# Fitting a nanobody to the Sp110 HSR domain

The starting design is a nanobody that sits against the helices and N-terminal segment of its target, the HSR domain of human Sp110 nuclear body protein. Every structure here is a computed model of the pair, and every binding outcome is a prediction drawn from such models, with nothing measured.

Target sequence: MFTMTRAMEEALFQHFMHQKLGIAYAIHKPFPFFEGLLDNSIITKRMYMESLEACRNLIPVSRVVHNILTQLERTFNLSLLVTLFSQINLREYPNLVTIYRSFKRVGA

Starting nanobody, numbered sequentially along the chain: QLQLVESGGGLVQAGGSLRLSCTASGSVTSHGWFRQGPGKEREFVAVIFIPLSFNYYVDSVKGRFTISRDNAKNTLYLQMNSLKSEDTAVYYCAAVVYRDGFPEYWGKGTRVTVSS

Predicted starting complex, target first:
Amino acid sequence: MFTMTRAMEEALFQHFMHQKLGIAYAIHKPFPFFEGLLDNSIITKRMYMESLEACRNLIPVSRVVHNILTQLERTFNLSLLVTLFSQINLREYPNLVTIYRSFKRVGA
Amino acid sequence: QLQLVESGGGLVQAGGSLRLSCTASGSVTSHGWFRQGPGKEREFVAVIFIPLSFNYYVDSVKGRFTISRDNAKNTLYLQMNSLKSEDTAVYYCAAVVYRDGFPEYWGKGTRVTVSS
């Protein structure tokens, strides 16, 4: 069960927990954040629909995102980070770029 | 069946440098190095998570070793600077392919000896 990425994943998870609020504030609009999570099977269709409904009911997007990120702690893996820091998300959410760079420094 | 072929090991004086190479026969998601010193258990050295270019090093090599990759050639490098006698080991290339539950793949190893 020892994988070469175990120590890396644990360090990245701790950094993710520290960066959750910053990530949530960087996601200032729902599209394409929630669709990326759905299309990559990071969230269920139920979680997706509930998140969009919350945004439709004028709950601030950053608050909806923070709630989703908190739920994803129990299933944290590198696929979440690949989806979060996709080229599409980095383009559409420029404030994620500095956060992505902080993740690159975690094991350096 | 993924194959990993290491090269670049040898004898080097303390304080010297050496560059290891490892070529994978196909695409991998994580590509890294382990080492086993005389009478010791195999230990993690460094890894790159390719999709996000995340690098991770064991503390004892931080600042001295640099992991890098030529993605077009599926080739991983380990630049080892400021070598110490405790870096003497057989260095194993290792990789993870993108699917869950698959075993890690290992090279046959390349020997590095650091002399005083």

Binder Ser30, Phe34, Val47 and Val96 gather around target Met4, whose backbone forms a hydrogen bond with binder Glu104. Binder Phe49, Leu52 and Phe54 lie on a largely hydrophobic helical surface that includes target Met8, Leu12, Leu78, Leu81, Val82, Tyr100 and Phe103. Binder Tyr56 and Tyr57 reach the target's C-terminal end, where Tyr57 makes a backbone-to-backbone hydrogen bond with target Gly107.

Each design is built from and compared with the incumbent, the best design so far, which is initially the starting nanobody.

## The helical surface and its borders

Binder Phe49 rests on target Met8, Leu78 and Val82, while binder Glu104 hydrogen-bonds to the backbone of target Met4. What does F49L/E104Q do?

Predicted binding is greatly reduced, and the starting design remains the incumbent. The nanobody shifts: its Leu49 keeps target Met8 and Leu78 but loses Val82, and its Gln104 touches target Thr3 in place of the hydrogen bond. Binder Leu52 also stops packing against target Tyr100. A smaller hydrophobic side chain and a lost charge could each contribute, and this design cannot separate them.

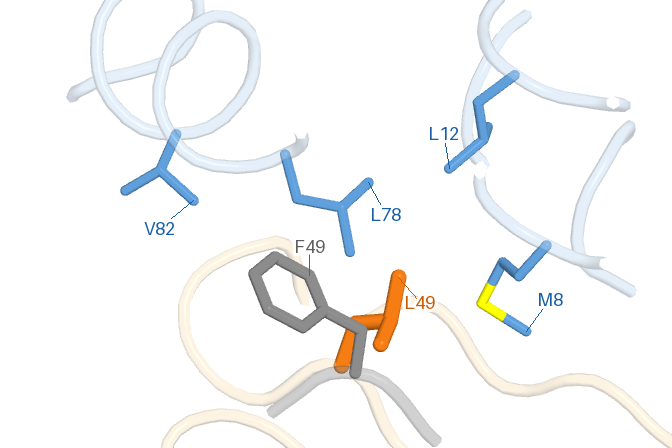
F49L is shown with the old side chain in gray, the new one in orange, and target Met8, Leu12, Leu78 and Val82 in blue. Here and below, any dashes link polar atoms that lie close in one sampled model; a bond that most other predictions lack is treated as absent in the text.

Binder Asn55 only grazes target Gly107 and Ala108. How does N55T fare?

Predicted binding is essentially unchanged, so the substitution is not kept. Thr55 brushes the same residues and target Met8. Elsewhere, binder Leu52 gains target Phe85 and binder Tyr98 gains target Leu78, to no evident benefit. Exchanging small polar side chains probably matters little at so light a contact.

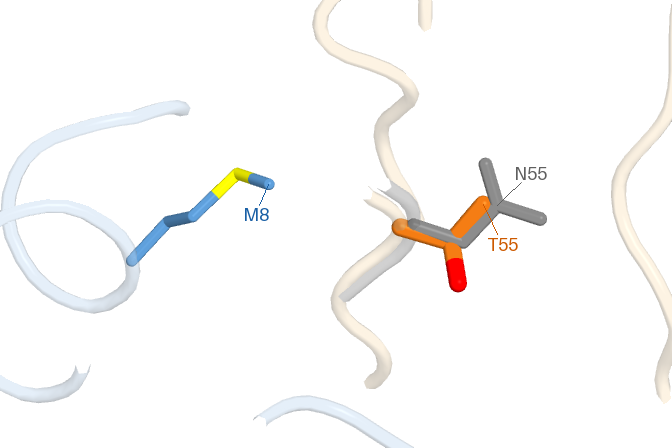
N55T is shown beside target Met8.

Binder His31 makes glancing contact with target Met4. What follows from H31M?

The design is predicted to bind better and becomes the incumbent. Met31 still only skims target Met4, but binder Leu52 now meets target Phe85 and binder Glu104 meets target Phe2. Methionine may settle better among its binder neighbors and help indirectly, since its own target contact does not explain the gain.

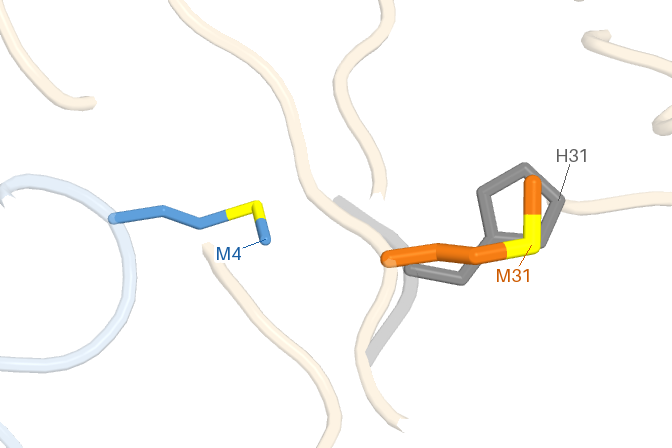
H31M is shown beside target Met4.

Binder Pro51 lies just within reach of target Val82. What is the effect of P51L?

The predicted effect is strongly negative, and the incumbent stands. The model cannot place this nanobody reliably, so there are no new contacts to interpret. Proline restricts the backbone, and it may hold the loop in a shape that presents binder Leu52 and Phe54 to the target. Leucine offers more hydrophobic surface but lacks that restraint.

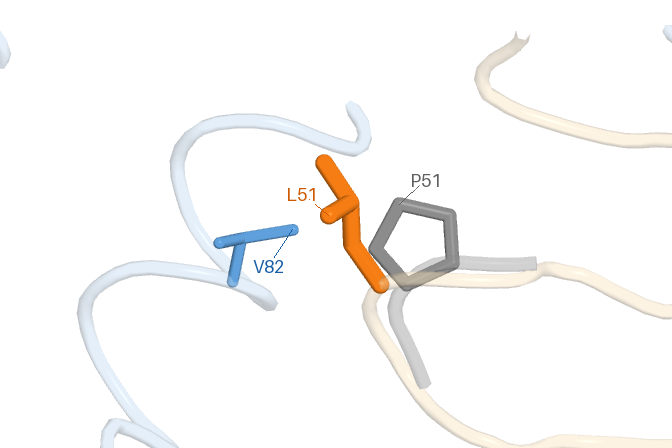
P51L is shown with target Val82.

Binder Phe54 nestles among target Leu12, Tyr100, Phe103 and Lys104. How does F54D compare with the incumbent?

It is far less likely to bind, by the model, and is set aside. No dependable arrangement of the complex emerges. Aspartate might in principle pair with target Lys104, but the surroundings are mostly nonpolar. The likely cost comes from removing an aromatic ring and putting a charge where it would have to shed water.

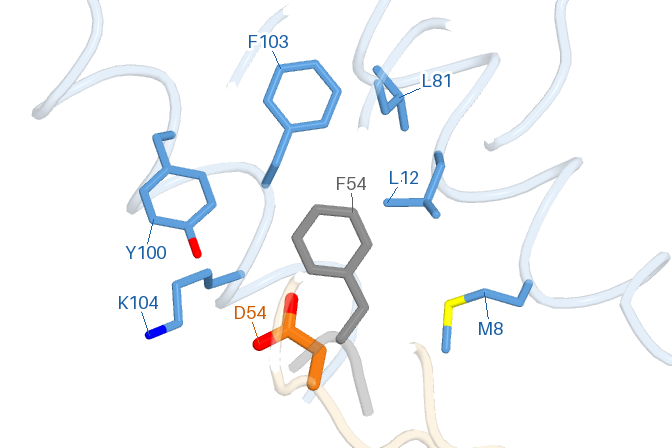
F54D is shown among target Met8, Leu12, Leu81, Tyr100, Phe103 and Lys104.

## The target's N-terminal segment

Binder Ala95 lightly touches target Met4, and binder Glu104 lies against target Phe2. What happens with A95W/E104W?

Predicted binding is sharply reduced, and neither substitution is kept. Neither tryptophan finds a lasting target contact. Binder Phe34 and Arg42 pick up target Phe2, but binder Val47 and Phe49 lose target Met8, and binder Tyr56 loses target Ala11. The added bulk plausibly disturbs the fit against the helix, though either substitution could be responsible.

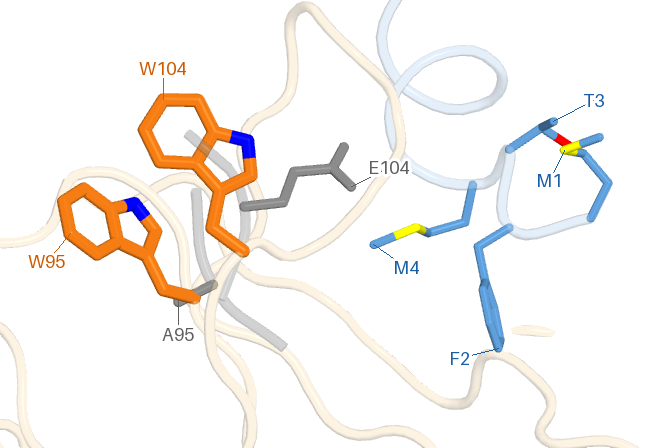
A95W/E104W is shown with target Met1, Phe2, Thr3 and Met4.

Binder Ala94 grazes target Met4, while binder Phe102 leans on target Phe2. Where does A94W/F102M leave the design?

It is predicted to bind worse, so the incumbent stays. Trp94 reaches target Phe2, while Met102 has no consistent partner. Binder Phe34 and Trp106 gain target Met1, but Phe34 loses target Met4, and binder Val47 loses both Met4 and Met8. Contacts at the tip of the target chain seem a poor trade for packing around those two methionines. The loss cannot be assigned to one substitution.

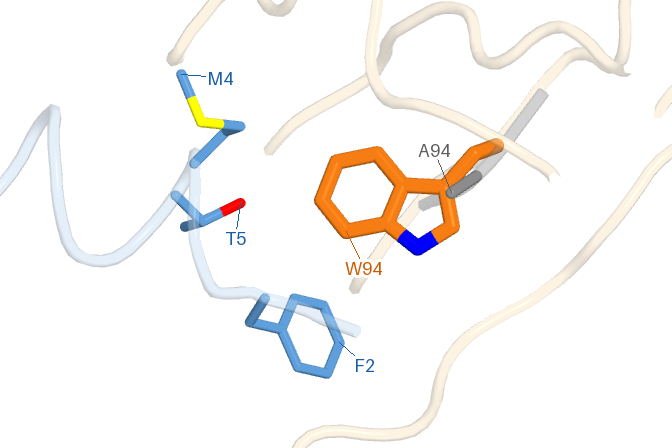
A94W is shown with target Phe2, Met4 and Thr5.

## The patch around target Val82

Binder Phe49 bridges target Met8, Leu78 and Val82. What does F49S do on its own?

The predicted effect is large and negative, and the design is dropped. The model finds no trustworthy placement for it. Serine is probably too short and too polar to span these hydrophobic side chains. This isolates the importance of position 49, although it does not tell us how much leucine cost in F49L/E104Q.

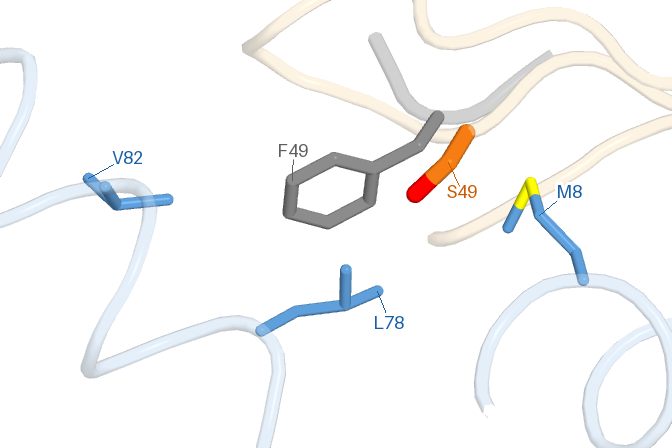
F49S is shown with target Met8, Leu78 and Val82.

Binder Leu52 fits against target Leu81, Val82, Phe85 and Tyr100, and its backbone hydrogen-bonds to that tyrosine. What comes of L52W?

The design is predicted to bind far worse and is not carried forward. Its position on the target is uncertain. Both side chains are hydrophobic, so shape is the likelier problem: a broad, rigid indole may not fit the space that accommodates leucine.

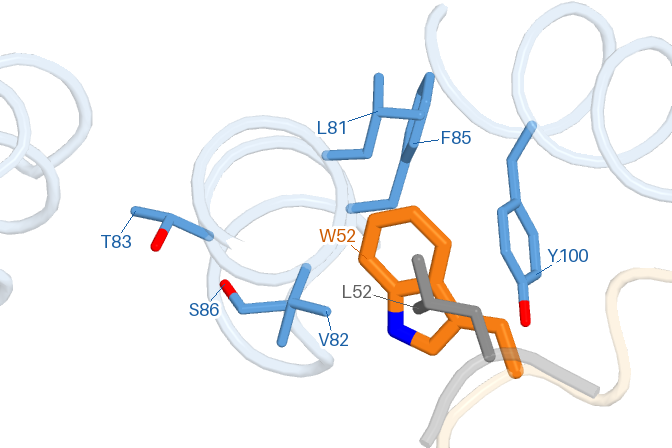
L52W is shown with target Leu81, Val82, Thr83, Phe85, Ser86 and Tyr100.

Binder Pro51 skims target Val82, and binder Phe102 contacts target Phe2. How does P51S/F102G turn out?

Predicted binding is much reduced, leaving the incumbent in place. Ser51 sits more fully against target Val82, Gly102 holds no steady contact, and the nanobody shifts. Binder Phe49 leaves target Met8 and picks up Thr5 and Leu12, while binder Val47 loses target Met4 and Met8. Both substitutions free the backbone, so looser loops are a reasonable explanation, with neither singled out.

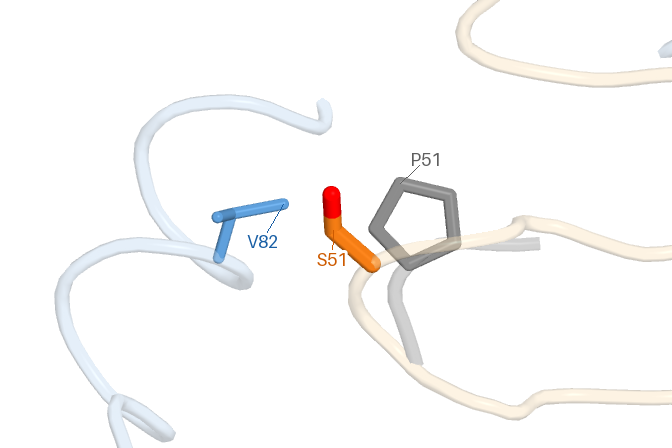
P51S is shown beside target Val82.

## The nanobody's third binding loop and the interface rim

Binder Ala95 has marginal contact with target Met4, and binder Glu104 rests on target Phe2. What is the result of A95Y/E104Y?

By the model, this design is far less likely to bind, and it is discarded. Neither tyrosine engages the target consistently. Binder Phe34 trades target Met4 for Met1, and binder Val47 loses target Met4 and Met8. As with the tryptophan pair, two large aromatics appear to disrupt existing packing while supplying none of their own.

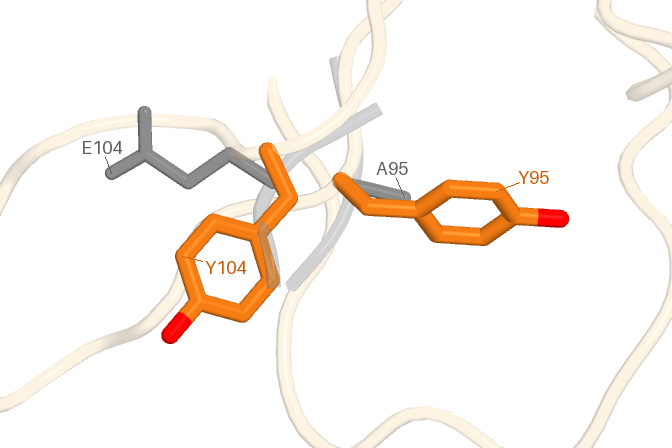
A95Y/E104Y is shown with the old binder laid onto the new pose and no target residue close enough to draw.

Binder Phe102 sits against target Phe2. What does F102N change?

Predicted binding is slightly improved, and this design becomes the incumbent, retaining H31M. Asn102 still touches target Phe2, so that contact does not require an aromatic partner. A polar side chain may suit a partly exposed position, but the contacts themselves do not account for the small gain.

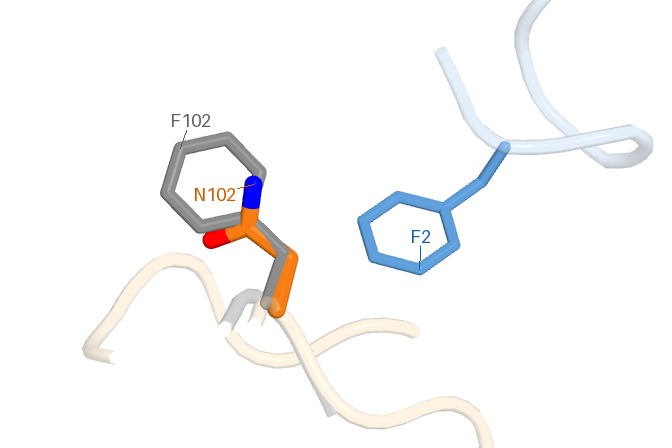
F102N is shown beside target Phe2.

Binder Asn55 brushes target Gly107 and Ala108, while binder Asp100 has no regular target contact. How does N55T/D100R fare?

The predicted effect is slightly positive, and both substitutions join the incumbent. Thr55 grazes target Met8 and Gly107, and Arg100 also lacks a steady partner. N55T alone made no difference earlier, which hints at an indirect effect of the charge reversal. That comparison used a different background, however, so the source of the gain remains unresolved.

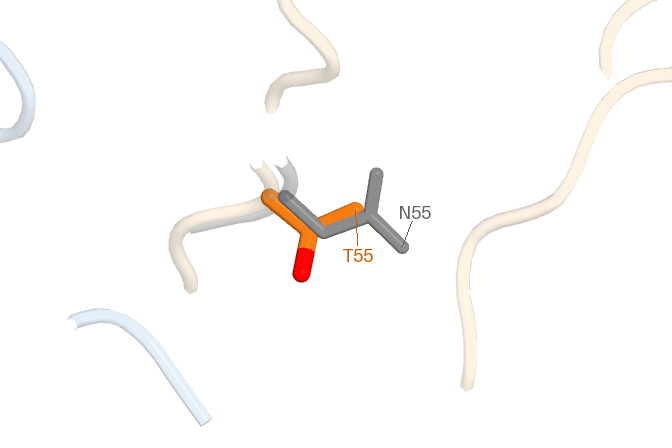
N55T is shown with no target residue near enough to draw.

Binder Val96 presses on target Met4, and binder Asn102 touches target Phe2. What happens with V96L/N102D?

The design is predicted to bind better and takes over as the incumbent. Leu96 only grazes target Met4, Asp102 has no persistent contact, and binder Val47 loses Met4. Meanwhile, binder Glu104 gains packing against target Thr3 and Met4. The pair may let the target's N-terminal segment settle closer to that glutamate, but neither substitution can be credited alone.

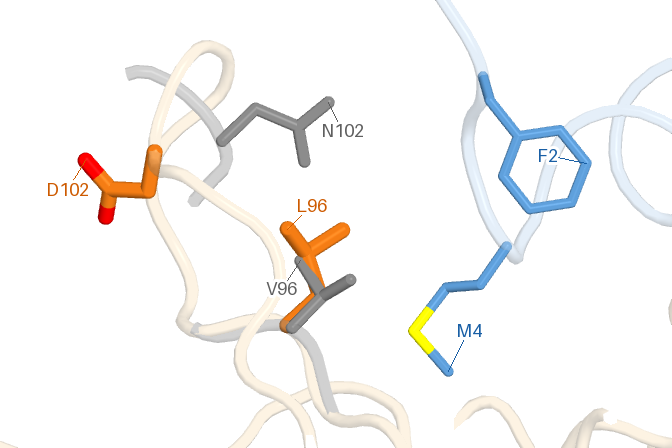
V96L/N102D is shown with target Phe2 and Met4.

## The pocket beside target Tyr100

In this incumbent, binder Leu52 still contacts target Leu81, Val82, Phe85 and Tyr100, with its backbone hydrogen bond intact. What does L52W do in this background?

Predicted binding is greatly reduced, and the incumbent is retained. Once again, the model cannot settle on a bound arrangement. The same result in two backgrounds suggests a local limit on size or shape that the intervening substitutions do not relieve.

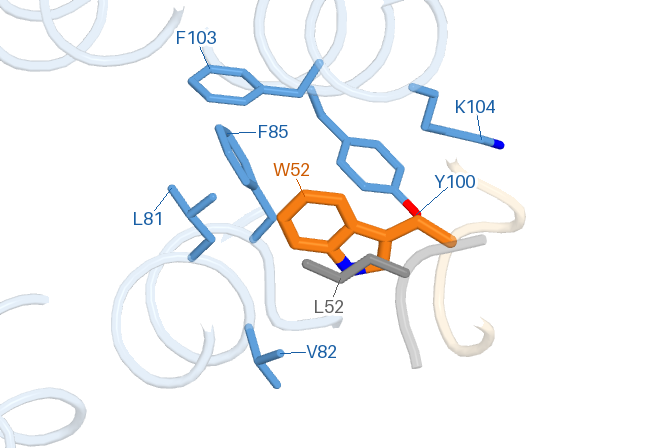
L52W is shown with target Leu81, Val82, Phe85, Tyr100, Phe103 and Lys104.

## The whole interface

The best design overall carries H31M/N55T/V96L/D100R/F102D relative to the start. It is predicted to bind far better than the starting nanobody, and its interface is modeled with confidence.

Its sequence is: QLQLVESGGGLVQAGGSLRLSCTASGSVTSMGWFRQGPGKEREFVAVIFIPLSFTYYVDSVKGRFTISRDNAKNTLYLQMNSLKSEDTAVYYCAALVYRRGDPEYWGKGTRVTVSS

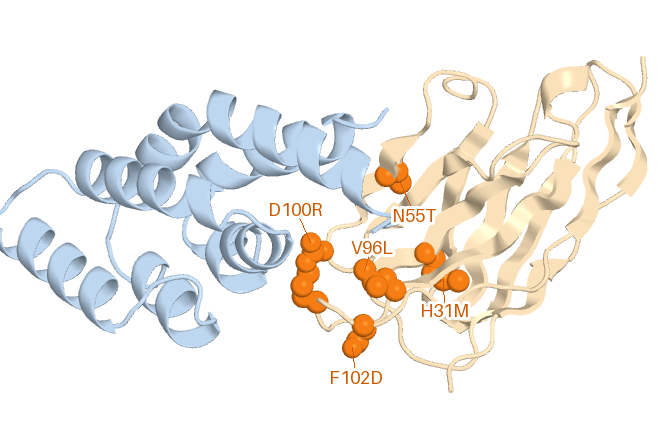
The final complex is shown with the target in pale blue, the binder in pale orange, and side chains that differ from the start as orange spheres.

The predictions favor a hydrophobic center of well-matched shape on the target's helices. Binder Phe49 supplies a ring across target Met8, Leu78 and Val82. Binder Leu52 fits a medium-sized aliphatic side chain against target Leu81, Val82, Phe85 and Tyr100. Binder Phe54 places another ring among target Leu12, Leu81, Tyr100, Phe103 and Lys104. Proline is favored at binder position 51, probably to shape this loop.

Around that center, binder Val47 and Tyr56 cover target Met8, and binder Phe34 and Ala94 meet target Met4, although none of these is varied alone. Binder Glu104 both packs against target Met4 and hydrogen-bonds to its backbone. The predicted gains come from the periphery: methionine at binder position 31, asparagine at 102 or aspartate there together with Leu96, and, slightly, Thr55 together with Arg100.

The predictions disfavor small polar or charged replacements for the binder's central phenylalanines, tryptophan at 52, loss of Pro51, and paired large aromatics at 95 and 104. They favor preserving the packing on target Met4, Met8 and the helical surface over reaching for contacts at the tip of the target chain.